Target, an SRPBCC domain-containing protein: MTKRLYFPSTDSCARWMLLGASMASLLSIATSAGAQTNTLHTGTKKEAIMTMKQDLAMRSPEIHWPEGFNPATADLFSHNELLINASCEKIWGHIVDARKWPQWYPNSGGVELPEGTKVLGDGTTWRWSTFGLSIESKVQEYVPHTRLGWYGYAPGTRPSFYHTWYLAPQGTSCLVITDEVGVGKDAAHLREADESLLHRGHDLWLATLKWVSESN

Starting minibinder: MIFFFSLEDLEEFVKEFYSNNPDIDKLSPEERREEFRKSMKEFFGLDSDDFSSDDDDFFRLYF

Folding the sequences together gives this model.
Amino acid sequence: MTKRLYFPSTDSCARWMLLGASMASLLSIATSAGAQTNTLHTGTKKEAIMTMKQDLAMRSPEIHWPEGFNPATADLFSHNELLINASCEKIWGHIVDARKWPQWYPNSGGVELPEGTKVLGDGTTWRWSTFGLSIESKVQEYVPHTRLGWYGYAPGTRPSFYHTWYLAPQGTSCLVITDEVGVGKDAAHLREADESLLHRGHDLWLATLKWVSESN
Amino acid sequence: MIFFFSLEDLEEFVKEFYSNNPDIDKLSPEERREEFRKSMKEFFGLDSDDFSSDDDDFFRLYF
């Protein structure tokens, strides 16, 4: 269950201009005989985050997990999804164009593809950074416009993460699912430190993917 | 501690951020990240002397 009540309304102009203390649209309540400052009820409210248990419950049965990366026994897991109003083909184009990720997804950087490689493809091994970590990744599953799965690991180590994308057409829109499994001591340590880290970062990834896909 | 911004609020922020920064590609990656972080703090009302070091750690968890 996601709470969305931390400011009255999603009016971005009013919210953006409220860098101060007052919300002009709520001053009509200031005529209340009670504590007028309480009429704002705007104190910063943050939505409850998804726990790993909640993410596991939401995982898609359509996703293929390689041996050793079963979500049910994983040390860390995240599930994220978003309906994007663009074709799955267009969205796929943005997902596989990893060199451009830092242009729209600020939690990515340092993308280095093999010489002669333009976009991610079957078996592509590349380096990048995310969450402040230097990562090497290797594509394991590649079904254009539908499925992308890659291993993630610190360079020179065994694969410890498996990250998936599943794109399902819905009319003129595309449901985008991105799930990730972590196994082993690094994943377990990350869960203990902050079990929702991947979920929050991948929500940002989906939000920025939606923007880039719907704007161009 | 367990509450973060909803995906719907992130979508709204992202749309507004890029609308306000049409030439963002002309910035270096580091400059883009910093502008994004600054604008996110402003959008969610976390941008003033009211921020503590814990609030800065909160934003690092998105990046």
């Amino acid at each position: 269950m996601t709470k969305r009540l931390y400011f009255p309304s999603t009016d971005s102009c009013a919210r953006w201009m409220l860098l101060g203390a007052s919300m002009a649209s709520l001053l009509s309540i200031a005529t209340s005989a009670g504590a007028q400052t309480n009429t704002l009820h705007t104190g910063t409210k943050k939505e409850a985050i998804m726990t790993m248990k909640q993410d596991l419950a939401m995982r898609s049965p359509e996703i293929h997990w390689p041996e050793g990366f079963n979500p049910a026994t994983a040390d860390l897991f995240s599930h994220n999804e978003l309906l994007i109003n663009a074709s799955c083909e267009k969205i796929w184009g943005h997902i596989v164009d990893a060199r451009k990720w830092p242009q729209w997804y600020p939690n990515s950087g340092g993308v280095e593809l093999p010489e002669g490689t333009k976009v991610l493809g079957d078996g592509t091994t590349w380096r990048w950074s995310t969450f402040g970590l230097s990562i090497e990744s290797k594509v394991q599953e590649y079904v254009p416009h539908t499925r992308l799965g890659w291993y993630g690991y610190a360079p020179g180590t065994r694969p410890s993460f498996y990250h998936t994308w599943y794109l399902a057409p819905q009319g003129t829109s595309c449901l985008v699912i991105t799930d990730e499994v972590g196994v082993g001591k690094d994943a377990a340590h990350l869960r203990e430190a902050d079990e929702s880290l991947l979920h929050r970062g991948h929500d940002l990834w989906l939000a920025t993917l939606k923007w880039v896909s719907e704007s161009n | 501690m367990i509450f973060f911004f909803s995906l719907e609020d992130l979508e709204e922020f992202v749309k507004e951020f890029y609308s306000n920064n049409p030439d963002i590609d002309k910035l270096s990656p580091e400059e883009r990240r910093e502008e994004f972080r600054k604008s996110m703090k402003e959008f969610f009302g976390l941008d003033s002397d009211d921020f503590s070091s814990d609030d800065d750690d909160f934003f690092r968890l998105y990046f």

All structures and outcomes described here are computed predictions, and none has been tested experimentally.

## Candidate 1

The binder mutation p.Tyr18Phe is predicted to be harmless, and the starting design remains the template, the best design so far. In helix 1, Tyr18 lies against target Trp211 and hydrogen-bonds to the backbone of target Trp104. Phenylalanine loses that bond but contacts both tryptophans in a shifted pose, suggesting that the hydroxyl is dispensable.

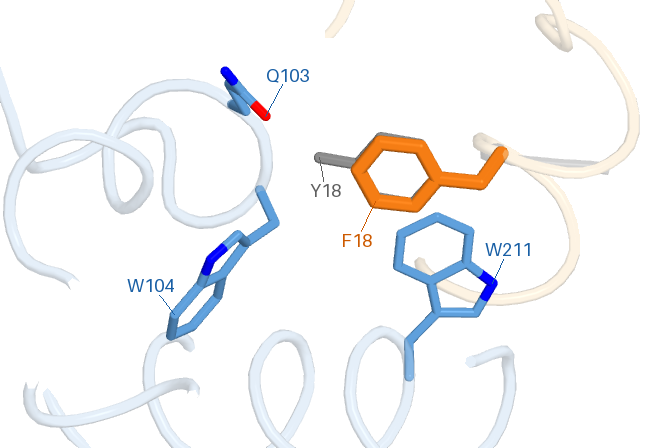
Binder p.Tyr18Phe (old side chain gray, overlaid on the new pose; new side chain orange) beside target Trp104 and Trp211 (blue). Each close-up shows one of several predicted models, with close polar atoms joined by dashes; the text goes by what most predictions agree on, which may be fewer bonds.

## Candidate 2

With p.Phe4Trp, the design ranks level with the template, which is retained. Either ring at this N-terminal loop position contacts target Ile49 and Arg200, so the larger indole finds no additional partner.

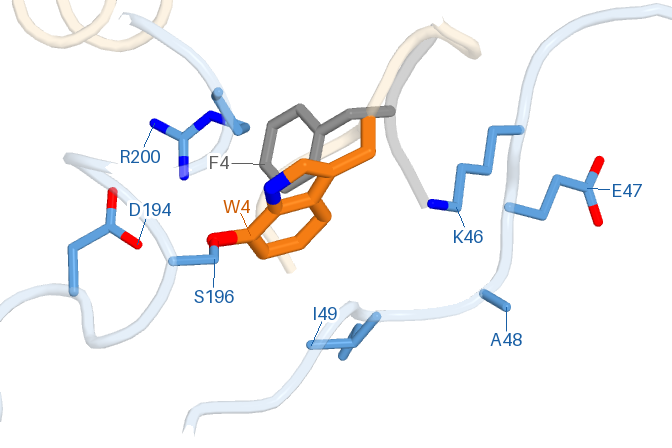
Binder p.Phe4Trp with target Ile49 and Arg200.

## Candidate 3

The mutation p.Phe58Tyr is predicted to be harmless but is not adopted. Phe58 in helix 3 has no consistent partner, whereas tyrosine reaches target Arg200, without evident benefit.

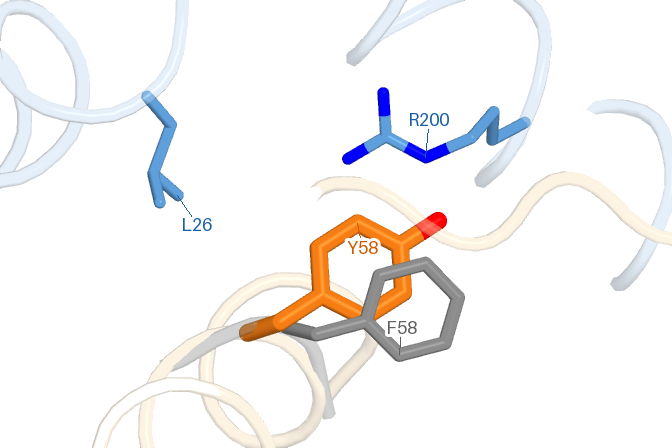
Overlay of p.Phe58Tyr with target Leu26 and Arg200.

## Candidate 4

Introducing p.Phe3Ile leaves the rank about the same and the template unchanged. This loop residue trades contact with target Lys46 for a marginal one with Arg200, so the original contact appears expendable.

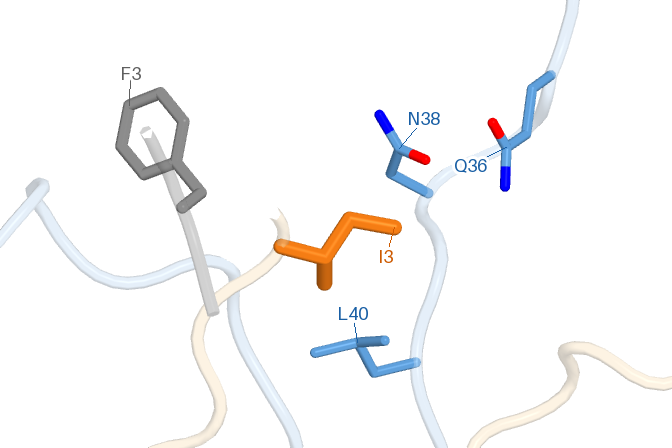
Overlay of p.Phe3Ile with target Gln36, Asn38 and Leu40.

## Candidate 5

The mutation p.Phe63Ser is predicted to be very harmful. The C-terminal phenylalanine rests against target Pro106 and Leu204, while serine holds no lasting contact and the binder docks differently. A small polar side chain is probably a poor cover for this nonpolar patch.

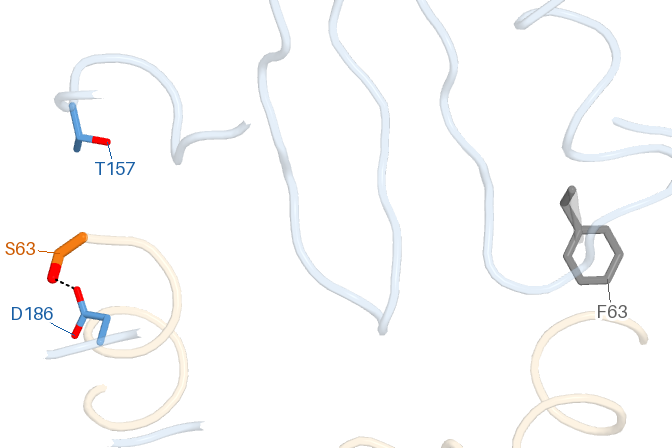
Overlay of p.Phe63Ser with target Thr157 and Asp186.

## Candidate 6

By the score, p.Leu61Phe is equivalent to the template, which stays. The helix 3 side chain moves from target Leu197 to Leu19, plausibly exchanging one hydrophobic contact for a comparable one.

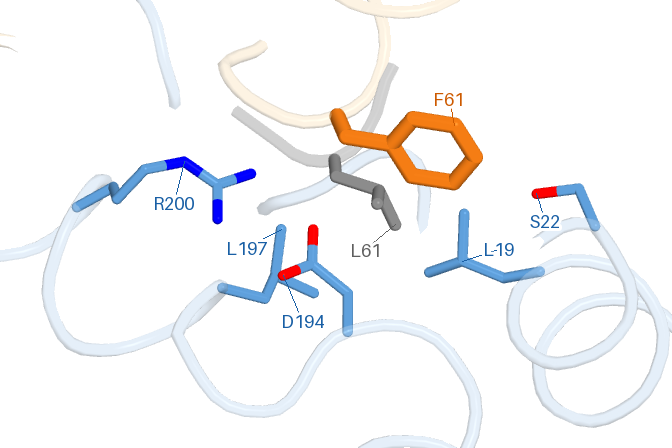
Binder p.Leu61Phe with target Leu19 and Leu197.

## Candidate 7

The p.Phe13Leu candidate ranks far lower. Phe13 in helix 1 has no stable contact with the target, yet the leucine variant cannot be placed reliably. Interface contacts do not explain this; the ring may support the binder's own fold.

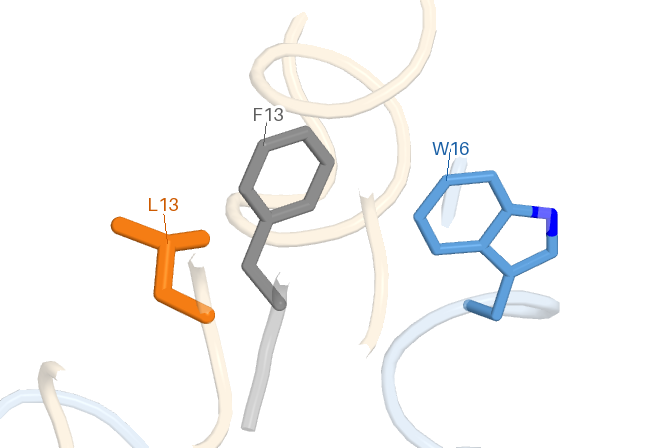
Binder p.Phe13Leu superposed on the earlier pose, with target Trp16.

## Candidate 8

The mutation p.Phe63Val is predicted to be helpful, and this candidate becomes the template. Where phenylalanine met target Pro106 and Leu204, valine only grazes Leu204. The binder settles slightly differently, bringing its Ile2 against target Arg200 and its Phe3 backbone into a hydrogen bond with that arginine. Given the serine result, position 63 seems to need nonpolar character but not a large ring.

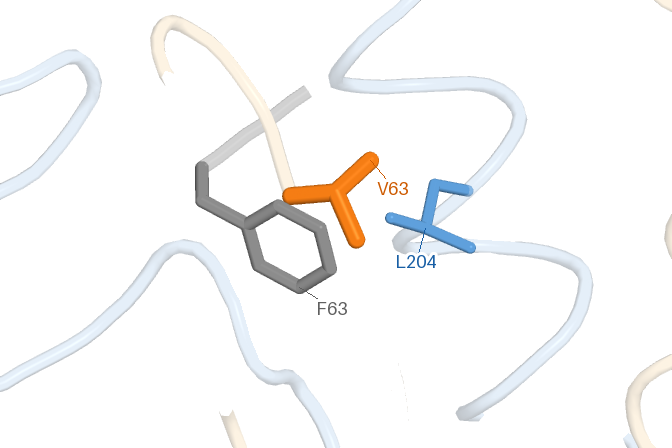
Overlay of p.Phe63Val with target Leu204.

## Candidate 9

Against the new template, p.Leu7Tyr is far inferior by the score. Leu7 in helix 1 sits against target Leu82 and Asp203. Tyrosine keeps both partners, adds target Leu206 and hydrogen-bonds to Asp203, but in another docking arrangement. The ring may be too bulky for the original fit, a cost that new contacts need not repay.

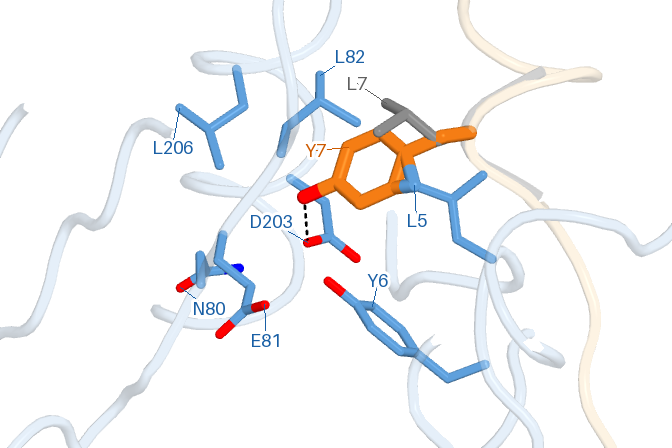
Overlay of p.Leu7Tyr with target Leu82, Asp203 and Leu206.

## Candidate 10

The mutation p.Phe36Gln is predicted to be severely harmful. From helix 2, Phe36 spans target Pro106, Leu204 and Thr208; with glutamine, no dependable placement emerges. A polar amide likely cannot replace the ring on this largely hydrophobic surface.

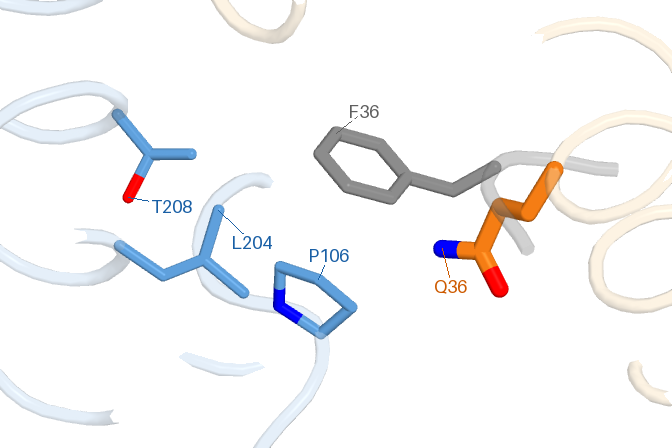
Binder p.Phe36Gln superposed on the earlier pose, with target Pro106, Leu204 and Thr208.

## Candidate 11

With p.Phe5Met, the design ranks lower. The loop phenylalanine only brushes target Gly43, and methionine has no regular partner. As the binder moves, its Tyr62 gains target Leu204, but its Ile2 and Phe3 lose target Arg200 and its Phe36 loses target Thr208. The cost may therefore be indirect.

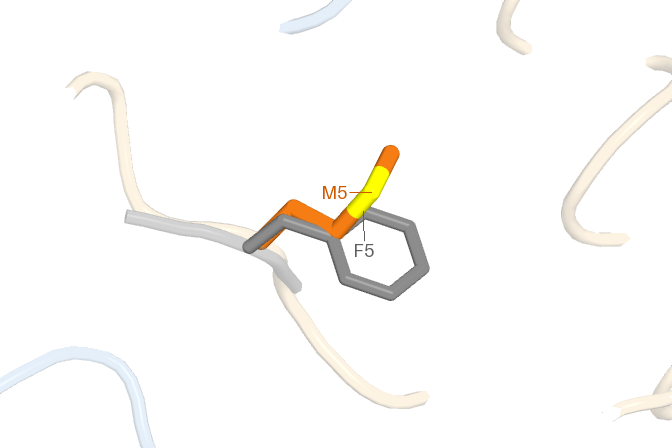
Overlay of p.Phe5Met, with no target residue near enough to draw.

## Candidate 12

The p.Arg33Phe candidate is inferior by the score. Arg33 in helix 2 lies along target Pro106 and hydrogen-bonds to its backbone. Phenylalanine, whose side chain has no donor, scarcely reaches the proline, and the binder adopts another pose. The bond may help to position this helix.

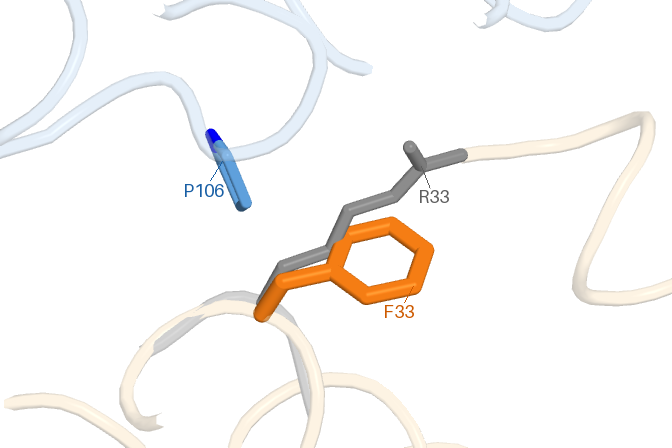
Overlay of p.Arg33Phe with target Pro106.

## Candidate 13

Introducing p.Tyr18Arg is predicted to be very harmful. Arginine keeps the contact with target Trp211 but not the bond to Trp104, and binder Ile2 leaves target Arg200. Because phenylalanine is tolerated without that bond, the missing ring or the added charge is the likelier cause.

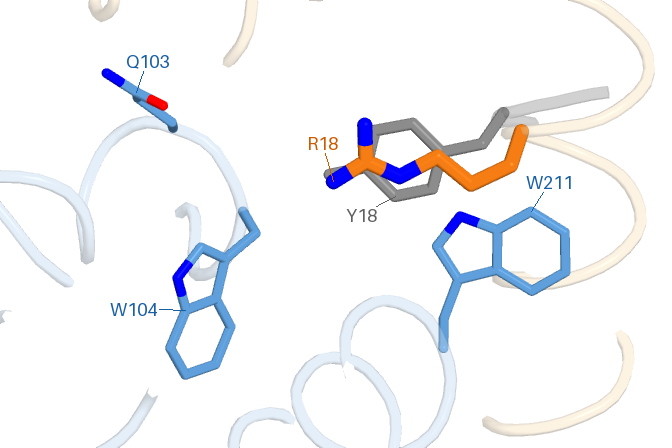
Binder p.Tyr18Arg with target Trp104 and Trp211.

## Candidate 14

The p.Glu11Ile candidate ranks about level with the template and is not carried forward. Glu11 in helix 1 contacts target Leu82 and forms a salt bridge with Lys210. Isoleucine touches both and adds target Ala207, so nonpolar contact may offset the lost charge pair.

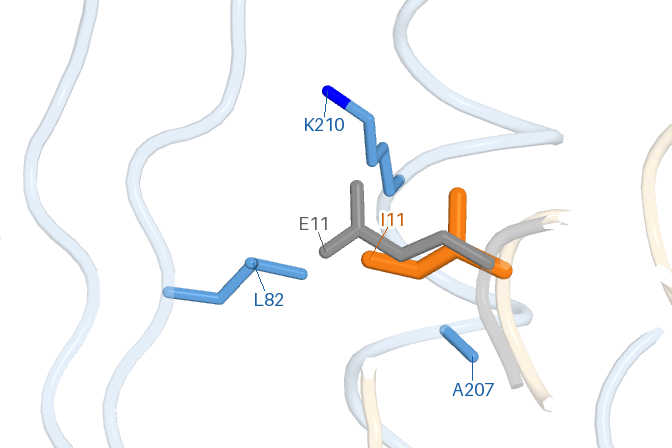
Binder p.Glu11Ile with target Leu82, Ala207 and Lys210.

## Candidate 15

With p.Tyr18Ile, the design ranks far lower. Isoleucine retains target Trp211 but loses Trp104. Elsewhere, binder Leu7 and Tyr62 gain target Ala207 and Leu204, respectively, while binder Phe3 loses its bond to target Arg200 and binder Phe36 leaves target Thr208. Hydrophobicity alone appears insufficient at position 18: of the residues tried, only the aromatic ones engage both tryptophans.

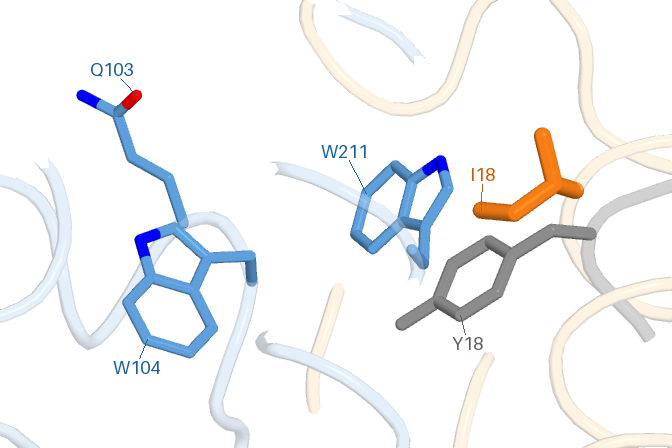
Binder p.Tyr18Ile with target Trp104 and Trp211.

## Candidate 16

The p.Pro29Arg candidate is superior by the score and becomes the template. Pro29 in helix 2 only skims target Pro102, whereas arginine hydrogen-bonds to the backbone of target Ser108 and lies against Gly109. Binder Arg32 also exchanges its contact with target Gln103 for a bond to the Pro102 backbone. Long hydrogen-bond donors seem to suit this stretch of backbone, outweighing the loss of the binder's Phe3 bond to target Arg200 and its Phe36 contact with target Thr208.

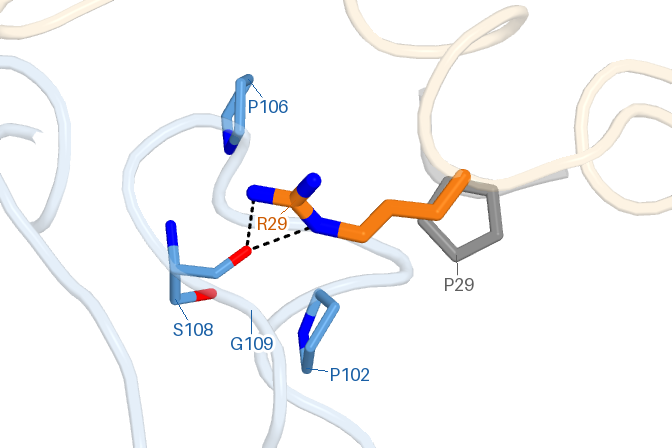
Binder p.Pro29Arg with target Pro102, Ser108 and Gly109.

## Candidate 17

The mutation p.Met1Pro is predicted to be harmful. The N-terminal methionine contacts target Leu27, while proline finds no persistent partner and the docking changes. Its short, rigid ring may lack the necessary reach.

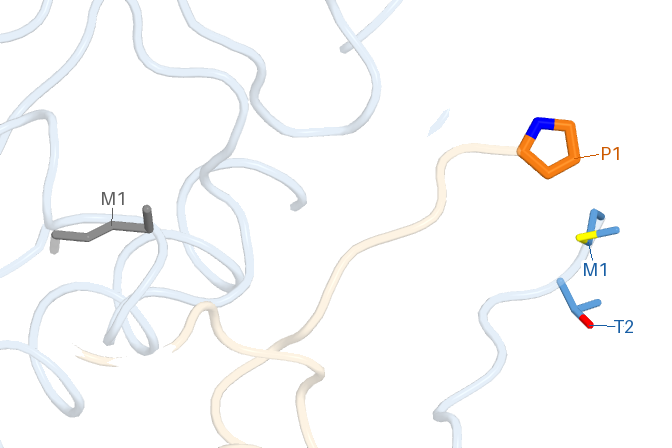
Overlay of p.Met1Pro with the target's own Met1 and Thr2.

## Final design and target preferences

The best design overall carries p.Pro29Arg + p.Phe63Val and has a confidently predicted interface: MIFFFSLEDLEEFVKEFYSNNPDIDKLSREERREEFRKSMKEFFGLDSDDFSSDDDDFFRLYV

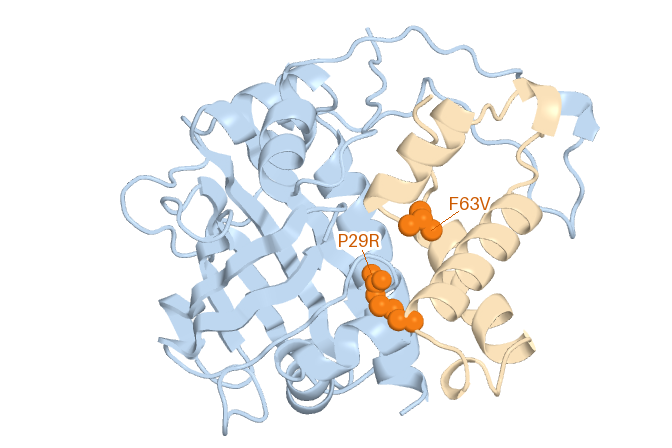
The final complex, with the target pale blue, the binder pale orange and the mutated side chains as orange spheres.

The predictions favor a largely hydrophobic binder face against the target helix that runs through Asp203, Leu204 and Trp211. On the binder, they favor an aromatic ring at position 18 for target Trp104 and Trp211, phenylalanine at 36 for target Pro106 and Leu204, leucine at 7 for target Leu82, and a small nonpolar residue at 63. Binder Leu10, Val14 and Tyr62 also line the modelled interface, but no candidate tests them.

Beside this face, the predictions favor arginines at binder positions 29 and 33, which join the untested Arg32 in hydrogen-bonding to the target backbone between Pro102 and Ser108. Binder positions 3, 4, 11, 58 and 61 each tolerate the one alternative tried.

The predictions disfavor nonaromatic residues at binder position 18, polar replacements at 36 or 63, and rings at 7 or 33. They also favor keeping binder Met1, Phe5 and Phe13, although the last two make little or no contact with the target.